# A helical minibinder against a mycobacterial core-binding domain

The target was a core-binding (CB) domain-containing protein from Mycobacterium, possibly a single domain of the full protein. The site spanned two helical stretches and their preceding loops, one side rich in basic residues.

Target sequence: MQADIIRGKWLPPEDTTPAAPGTKALTLATYANTWLEQRDLKDRTREHYRKLLEAHIIGKPIGGLPLRSITADDVRAWYAKLDKDTPTLRAHCYGLLRTIMGAARRTLASSGGPGTVRLP

Starting binder, 88 residues: QKSFQEMLREIYEAIMREGDLDELERDVIKRLREVIERYAGDPEVLEEFRKKLEELENGEYKSFEEARDEHDVIIYEMMKIIEKYEKQ

Co-folded model of the target and the binder:
Amino acid sequence: MQADIIRGKWLPPEDTTPAAPGTKALTLATYANTWLEQRDLKDRTREHYRKLLEAHIIGKPIGGLPLRSITADDVRAWYAKLDKDTPTLRAHCYGLLRTIMGAARRTLASSGGPGTVRLP
Amino acid sequence: QKSFQEMLREIYEAIMREGDLDELERDVIKRLREVIERYAGDPEVLEEFRKKLEELENGEYKSFEEARDEHDVIIYEMMKIIEKYEKQ
Repeated sequence: MQADIIRGKWLPPEDTTPAAPGTKALTLATYANTWLEQRDLKDRTREHYRKLLEAHIIGKPIGGLPLRSITADDVRAWYAKLDKDTPTLRAHCYGLLRTIMGAARRTLASSGGPGTVRLP
Repeated sequence: QKSFQEMLREIYEAIMREGDLDELERDVIKRLREVIERYAGDPEVLEEFRKKLEELENGEYKSFEEARDEHDVIIYEMMKIIEKYEKQ
């Protein structure tokens, strides 16, 4: 799991680019909510993922970070704080975060013009 | 209709389709086998697992992503059922 975080499907942060006028920095929490509502999901799966995101990601420090600022260390710190006594849930939460981060990377890479945030 | 061994094989194949979980996936299959063997004479317990297997096999999906995410949740729910009966 940690090897995937460090070298996997996300890019490390690069130079910080100021947001264009009138554009707010996109946080993981905001992106995850949009991702959740737009992805092809059955209703049961969407509600299950909503509960996971609300419990373990959106209201947590990592959820407040701008997407382009999230480092492998941030993900490791987040994972370390998940309840080790529920390893099945813990792994499931990590898999969900990895899926969301992978989707974000693909989306922003295809739109990466000058001044565009590069996603981790 | 499905035999005990066929049900285990189909669940194992569904879990392994994710591809990257090696030691944890094998542990889950071993635990599932033990739970199903322990409760082989209890049709209500076996029905819980059968229903999840039917959800995996009979889903209709608009895309590969929809199927993958639905299967992810169904497998997680199956793992929770395993945990429930391990404690008894």

All structures and binding outcomes here were computed, and none was checked by experiment. A script chose the mutations, always in the binder, and made each set on the best design so far, the incumbent.

Initially, the binder's fourth helix made most of the contacts, running from the target's Arg39 past Tyr49 to Thr88.

## The rim around the target's Arg39 to Arg44

Once leucine was introduced in place of Glu65 and tyrosine in place of Glu77, the binder became far weaker in prediction. The glutamates had formed salt bridges with the target's Arg39 and Arg44, respectively. The variant could not be placed reliably, so its contacts offered no explanation.

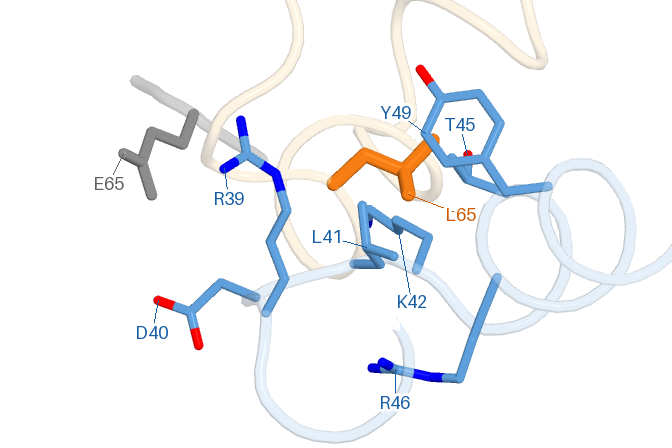
Leucine in place of Glu65, laid onto the earlier pose near the target's Arg39 and Asp40, with the old side chain gray, the new orange and target residues blue. These views use one predicted model apiece and draw its polar contacts as dashes; only those that persist from model to model count as bonds in the text.

In simulations, the design with serine in place of Lys62 and glutamine in place of Glu66 was predicted to bind more favorably than the incumbent. Loop residue Ser62 and helical Gln66 both gained hydrogen bonds to the target's Asp40, although the binder's Asp69 lost one to the target's Tyr49. Neutral donors plausibly suited this acidic spot. Both mutations were carried forward.

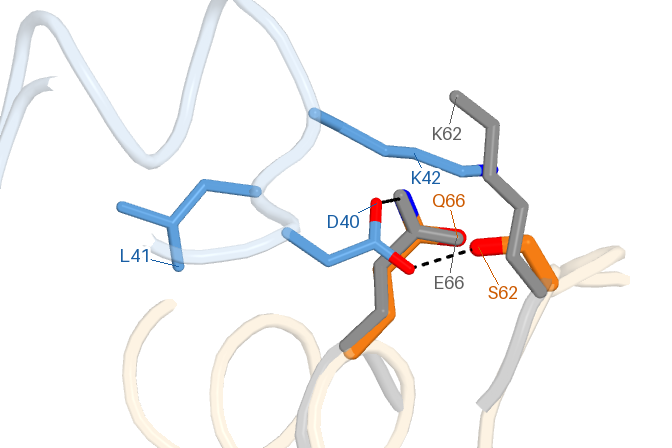
Serine in place of Lys62 and glutamine in place of Glu66, with the target's Asp40, Leu41 and Lys42.

Judged against the new incumbent, a design with glutamate in place of Gln66 and aspartate in place of Glu70 had a looser predicted hold. Glu66 traded the hydrogen bond to the target's Asp40 for a close approach of like charges, a likely cost. Asp70 still reached the target's Arg44 and Thr45.

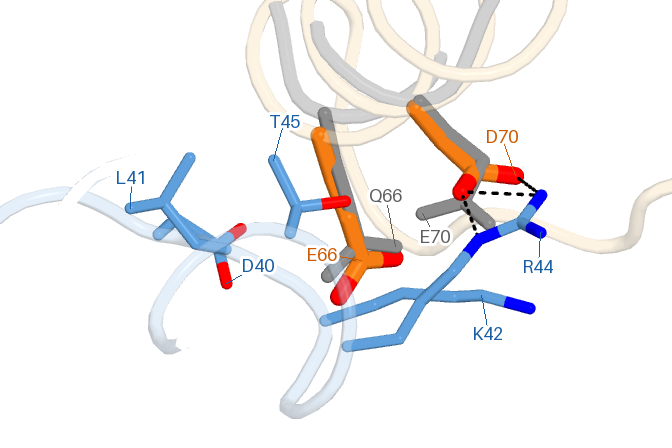
Glutamate in place of Gln66 and aspartate in place of Glu70, with the target's Asp40, Lys42, Arg44 and Thr45.

With glutamine in place of both Glu65 and Ile74, and aspartate in place of Glu70, computed binding was weaker than the incumbent's. Gln65 added a hydrogen bond to the backbone of the target's Asp40. Gln74 leaned against the target's Arg44, which lost its salt bridge to the binder's Glu77. Asp70 again kept its partners, but its presence in both setbacks made the shorter acid a suspect.

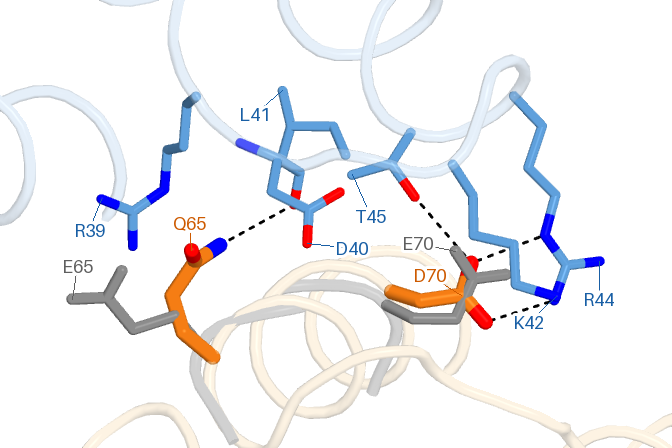
Aspartate in place of Glu70 and glutamine in place of Glu65, with the target's Arg39, Asp40, Arg44 and Thr45.

## The center, over the target's Tyr49

Once tyrosine went in place of Asp69, tryptophan in place of Glu70 and histidine in place of Val73, predicted binding became far weaker. Asp69 had paired with the target's Arg39, Glu70 with its Arg44, and Val73 had rested on its Thr45, His48 and Tyr49. No dependable pose emerged; the rings may have crowded the site while removing complementary charge.

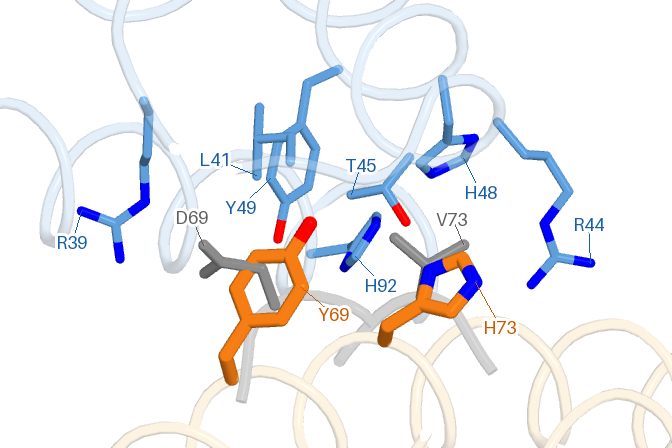
Tyrosine in place of Asp69 and histidine in place of Val73, laid onto the earlier pose near the target's Arg39, His48 and Tyr49.

In simulations, the design with phenylalanine in place of Asp69 and leucine in place of Tyr76 was predicted to bind far less favorably, and the docking was again uncertain. Phenylalanine could not replace the salt bridge to the target's Arg39, and leucine may have poorly filled the ring's seat among the target's His48, Thr88, Leu89 and His92.

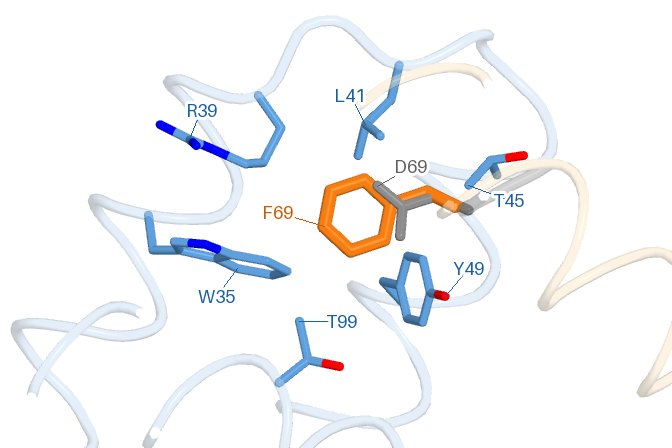
Phenylalanine in place of Asp69, with the target's Arg39, Leu41 and Tyr49.

## The third helix, its loop and the start of the fourth

Judged against the incumbent, the modeled hold was far looser with tryptophan in place of Glu55, asparagine in place of Tyr61 and alanine in place of Arg68. Trp55 still touched the target's Arg44 but without the salt bridge, and Asn61 hydrogen-bonded to the target's Lys42, where the ring had rested. Ala68 shed both an unfavorable approach to the target's Arg39 and a hydrogen bond to its Thr99. The binder shifted, and Ser62 let go of the target's Asp40.

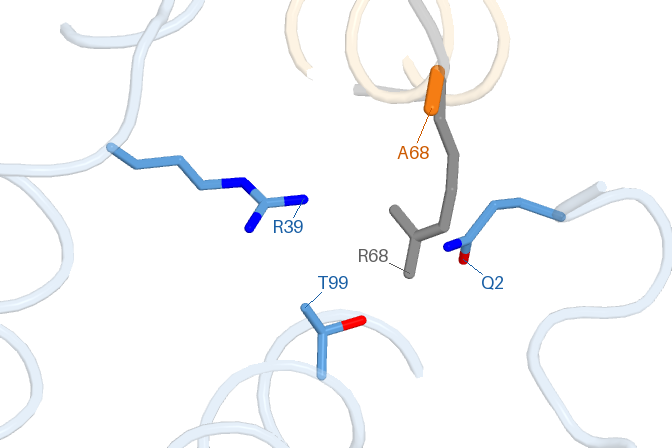
Alanine in place of Arg68, with the target's Arg39 and Thr99.

For glutamine in place of Glu65 with tyrosine in place of His71, predicted binding was stronger than the incumbent's. Gln65 stayed against the target's Arg39 and added the hydrogen bond to its Asp40 backbone, while position 71 had no consistent target contact before or after. The pose moved, bringing Leu8 of the binder's first helix onto the target's Pro87, Thr88 and Ala91. That extra burial may have helped, though neither mutation could be credited alone. Both were retained.

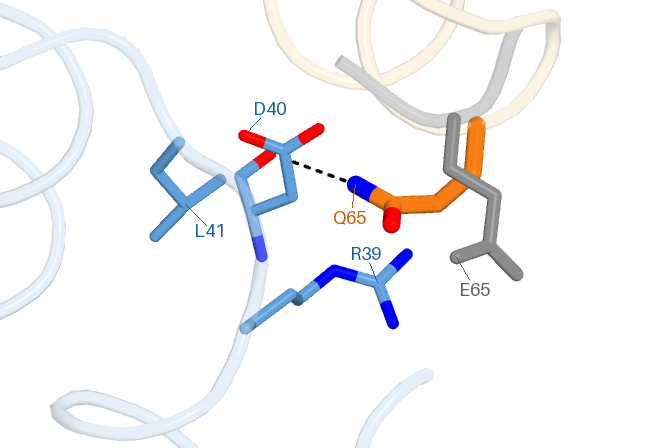
Glutamine in place of Glu65, with the target's Arg39, Asp40 and Leu41.

## Along the fourth helix

Once tryptophan was put in place of Glu60, lysine in place of Asp69 and isoleucine in place of Glu70, the expected binding became far weaker. Glu60 had made a backbone hydrogen bond to the target's Lys42, while Asp69 and Glu70 had paired with its arginines. No trustworthy pose was found, but removing these acids and setting a lysine beside the target's Arg39 probably spoiled the charge match.

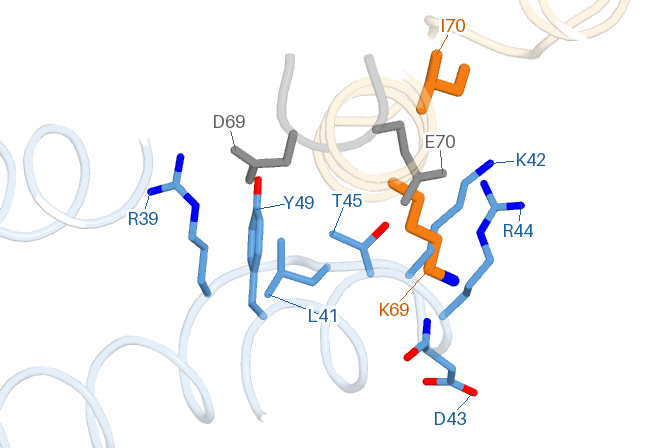
Lysine in place of Asp69 and isoleucine in place of Glu70, laid onto the earlier pose near the target's Arg39, Lys42 and Arg44.

In simulations, a design with leucine in place of Arg68, serine in place of Glu70 and tyrosine in place of Lys87 was expected to bind far less favorably. Ser70 kept the hydrogen bond to the target's Thr45 but lost its Lys42 and Arg44. Leu68 made no lasting contact, and Tyr87 gave up a hydrogen bond to the backbone of the target's Asp85. The binder's Leu8 also lifted away.

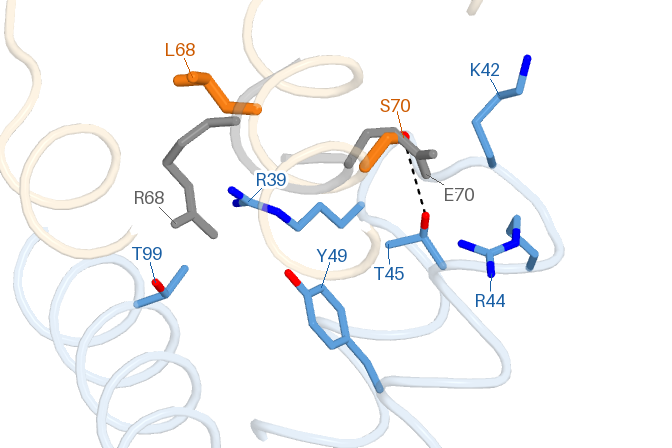
Serine in place of Glu70 and leucine in place of Arg68, with the target's Arg39, Lys42, Arg44 and Thr45.

Judged against the incumbent, the predicted hold was firmer with histidine in place of Ile29, glutamine in place of Arg68 and phenylalanine in place of Tyr76. Phe76 kept the same neighbors, the target's His48, Thr88, Leu89 and His92, so the hydroxyl seemed dispensable. Position 29, in the second helix, stayed off the target. Gln68 removed a positive charge beside the target's Arg39, a plausible benefit, although alanine and leucine had done likewise in designs that failed with other mutations. All three were carried forward.

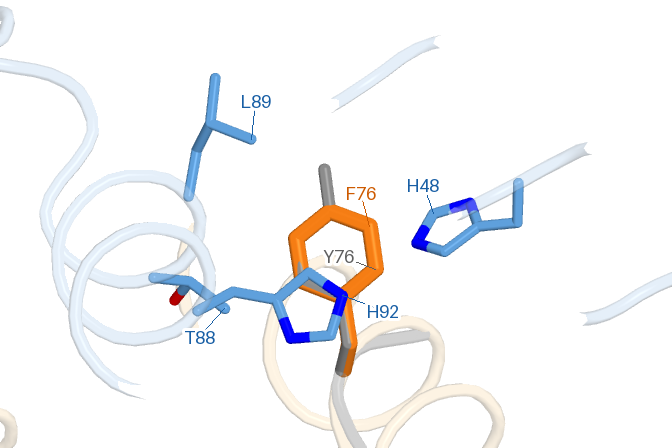
Phenylalanine in place of Tyr76, with the target's His48, Thr88, Leu89 and His92.

With aspartate in place of Gly59 and asparagine in place of Asp72, computed binding was about on par with the incumbent's. Asp59 gained a salt bridge from the loop to the target's Lys42, while Asn72 kept a hydrogen bond to the target's Tyr49 but lost one to its His92. The effects may have canceled, and the incumbent stayed.

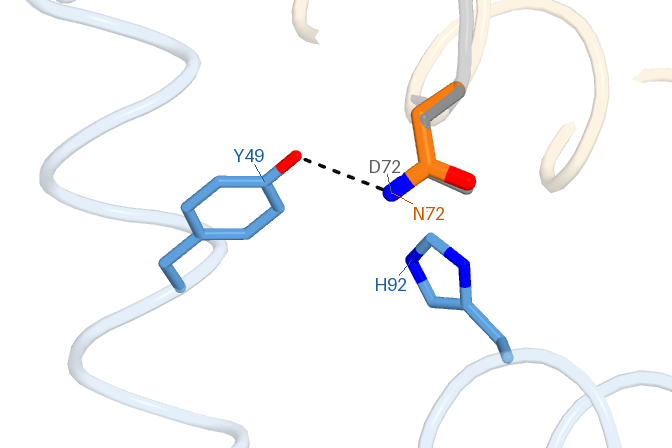
Asparagine in place of Asp72, with the target's Tyr49 and His92.

## Toward the target's Asp85 to Thr88

Once serine stood in place of Asp69 and glycine in place of Glu83, the binder became far weaker in prediction. Ser69 offered the target's Arg39 only a neutral hydrogen bond. Glu83 had lain against the target's Thr86 and Pro87 and hydrogen-bonded to both backbone and side chain of its Thr88; glycine kept none of this, and may also have destabilized the helix.

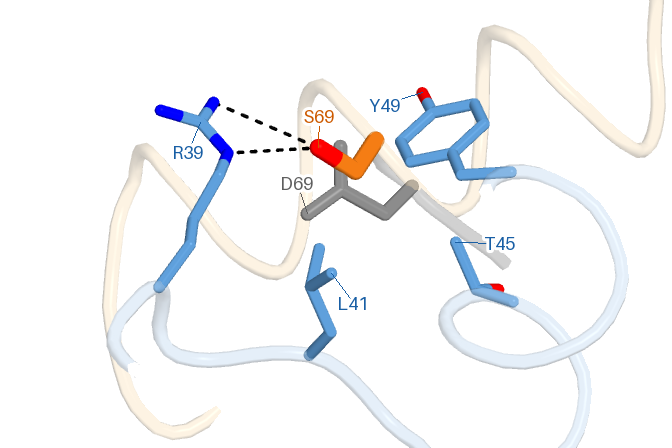
Serine in place of Asp69, with the target's Arg39, Leu41 and Tyr49.

In simulations, the design with aspartate in place of both Gly59 and Lys80, and tyrosine in place of Glu77, was predicted to bind far less favorably. Asp59 paired with the target's Lys42 and Arg44, and Tyr77 gained a hydrogen bond to its His48, where the glutamate had only grazed Arg44. But Asp80 hardly reached the target's Thr88, on which the lysine had rested, and the binder's Phe4 and Leu8 left the target's Pro87. Those losses apparently outweighed the new polar contacts.

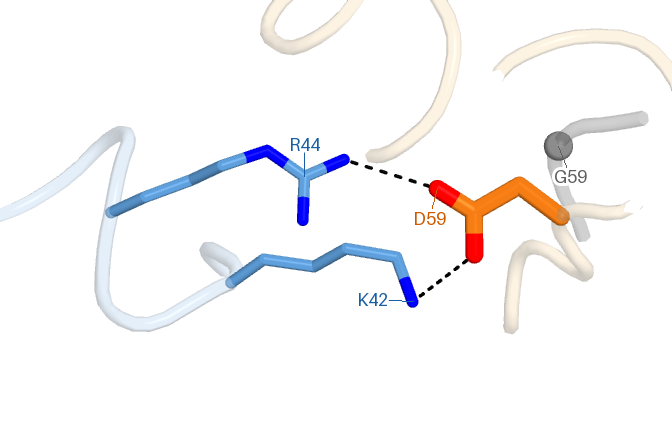
Aspartate in place of Gly59, with the target's Lys42 and Arg44.

Judged against the incumbent, lysine in place of Glu83 with histidine in place of Lys87 gave a looser modeled hold. Lys83 still touched the target's Pro87 but lost the hydrogen bonds to its Thr88, and His87 dropped the one to its Asp85 backbone. Lysine's amine cannot accept hydrogen bonds as a carboxylate does, which may explain part of the loss.

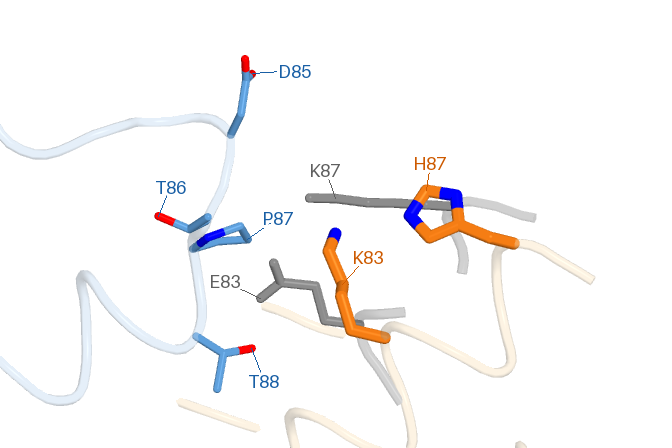
Lysine in place of Glu83 and histidine in place of Lys87, with the target's Asp85, Thr86, Pro87 and Thr88.

## The first helix

For isoleucine in place of Phe4 with lysine in place of Ser62, predicted binding roughly matched the incumbent's. Ile4 lost the ring's contact with the target's Pro87, and Lys62 merely brushed its Asp40. The binder's Leu8 also withdrew, while its Met79 settled onto the target's Thr88. The contacts did not explain why so much loss cost so little, and neither mutation was kept.

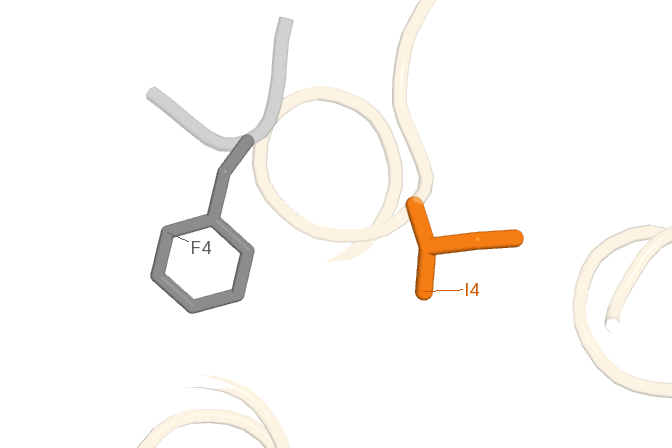
Isoleucine in place of Phe4, with the old binder laid onto the new pose and no target residue near enough to draw.

Once phenylalanine was introduced in place of Tyr12 and serine in place of Glu60, predicted binding became neither appreciably tighter nor weaker. Phe12 stayed on the target's Ala91 but lost its His92, hydrogen bond included. Ser60 preserved the hydrogen bond to the target's Lys42, as befitted a backbone interaction. The incumbent stood.

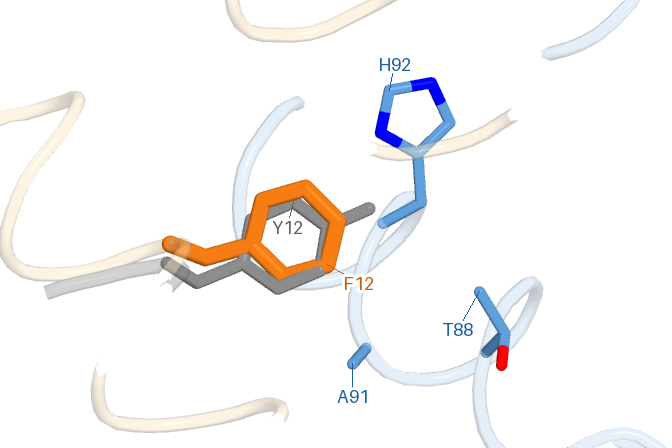
Phenylalanine in place of Tyr12, with the target's Thr88, Ala91 and His92.

## The whole interface

The best design overall carried His29, Ser62, Gln65, Gln66, Gln68, Tyr71 and Phe76. It was predicted to bind far better than the starting binder, with a confidently modeled interface.

Final sequence: QKSFQEMLREIYEAIMREGDLDELERDVHKRLREVIERYAGDPEVLEEFRKKLEELENGEYSSFQQAQDEYDVIIFEMMKIIEKYEKQ

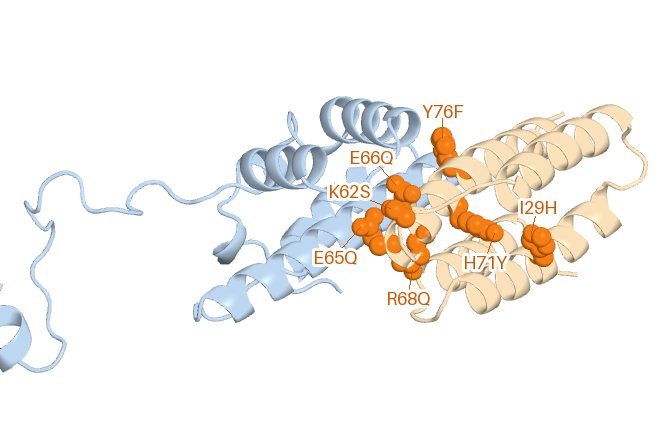
The final complex, with the target pale blue, the binder pale orange and side chains that differ from the start as orange spheres.

Because mutations always came in groups, the preferences at single positions remained inferences. The predictions favored a fourth helix with acids facing the target's basic rim: Asp69 against Arg39, and a full-length Glu70 against Lys42 and Thr45. Every design that replaced either fared worse. Beside the target's Asp40 they favored neutral donors, particularly glutamine at binder positions 65 and 66, with an uncharged residue at 68.

In the center, the favored binder kept a compact Val73 over the target's Tyr49 and an aromatic ring at 76 between the target's His48 and His92. Farther along, its Lys80, Glu83 and Lys87 held the target's Asp85 to Thr88 loop region. First-helix contacts and the side chains at binder positions 60 and 62 seemed more negotiable.

The predictions argued against bulky rings at binder positions 69 and 70, like charges near the target's Arg39 or Asp40, and giving up the hydrogen bonds to its Thr88.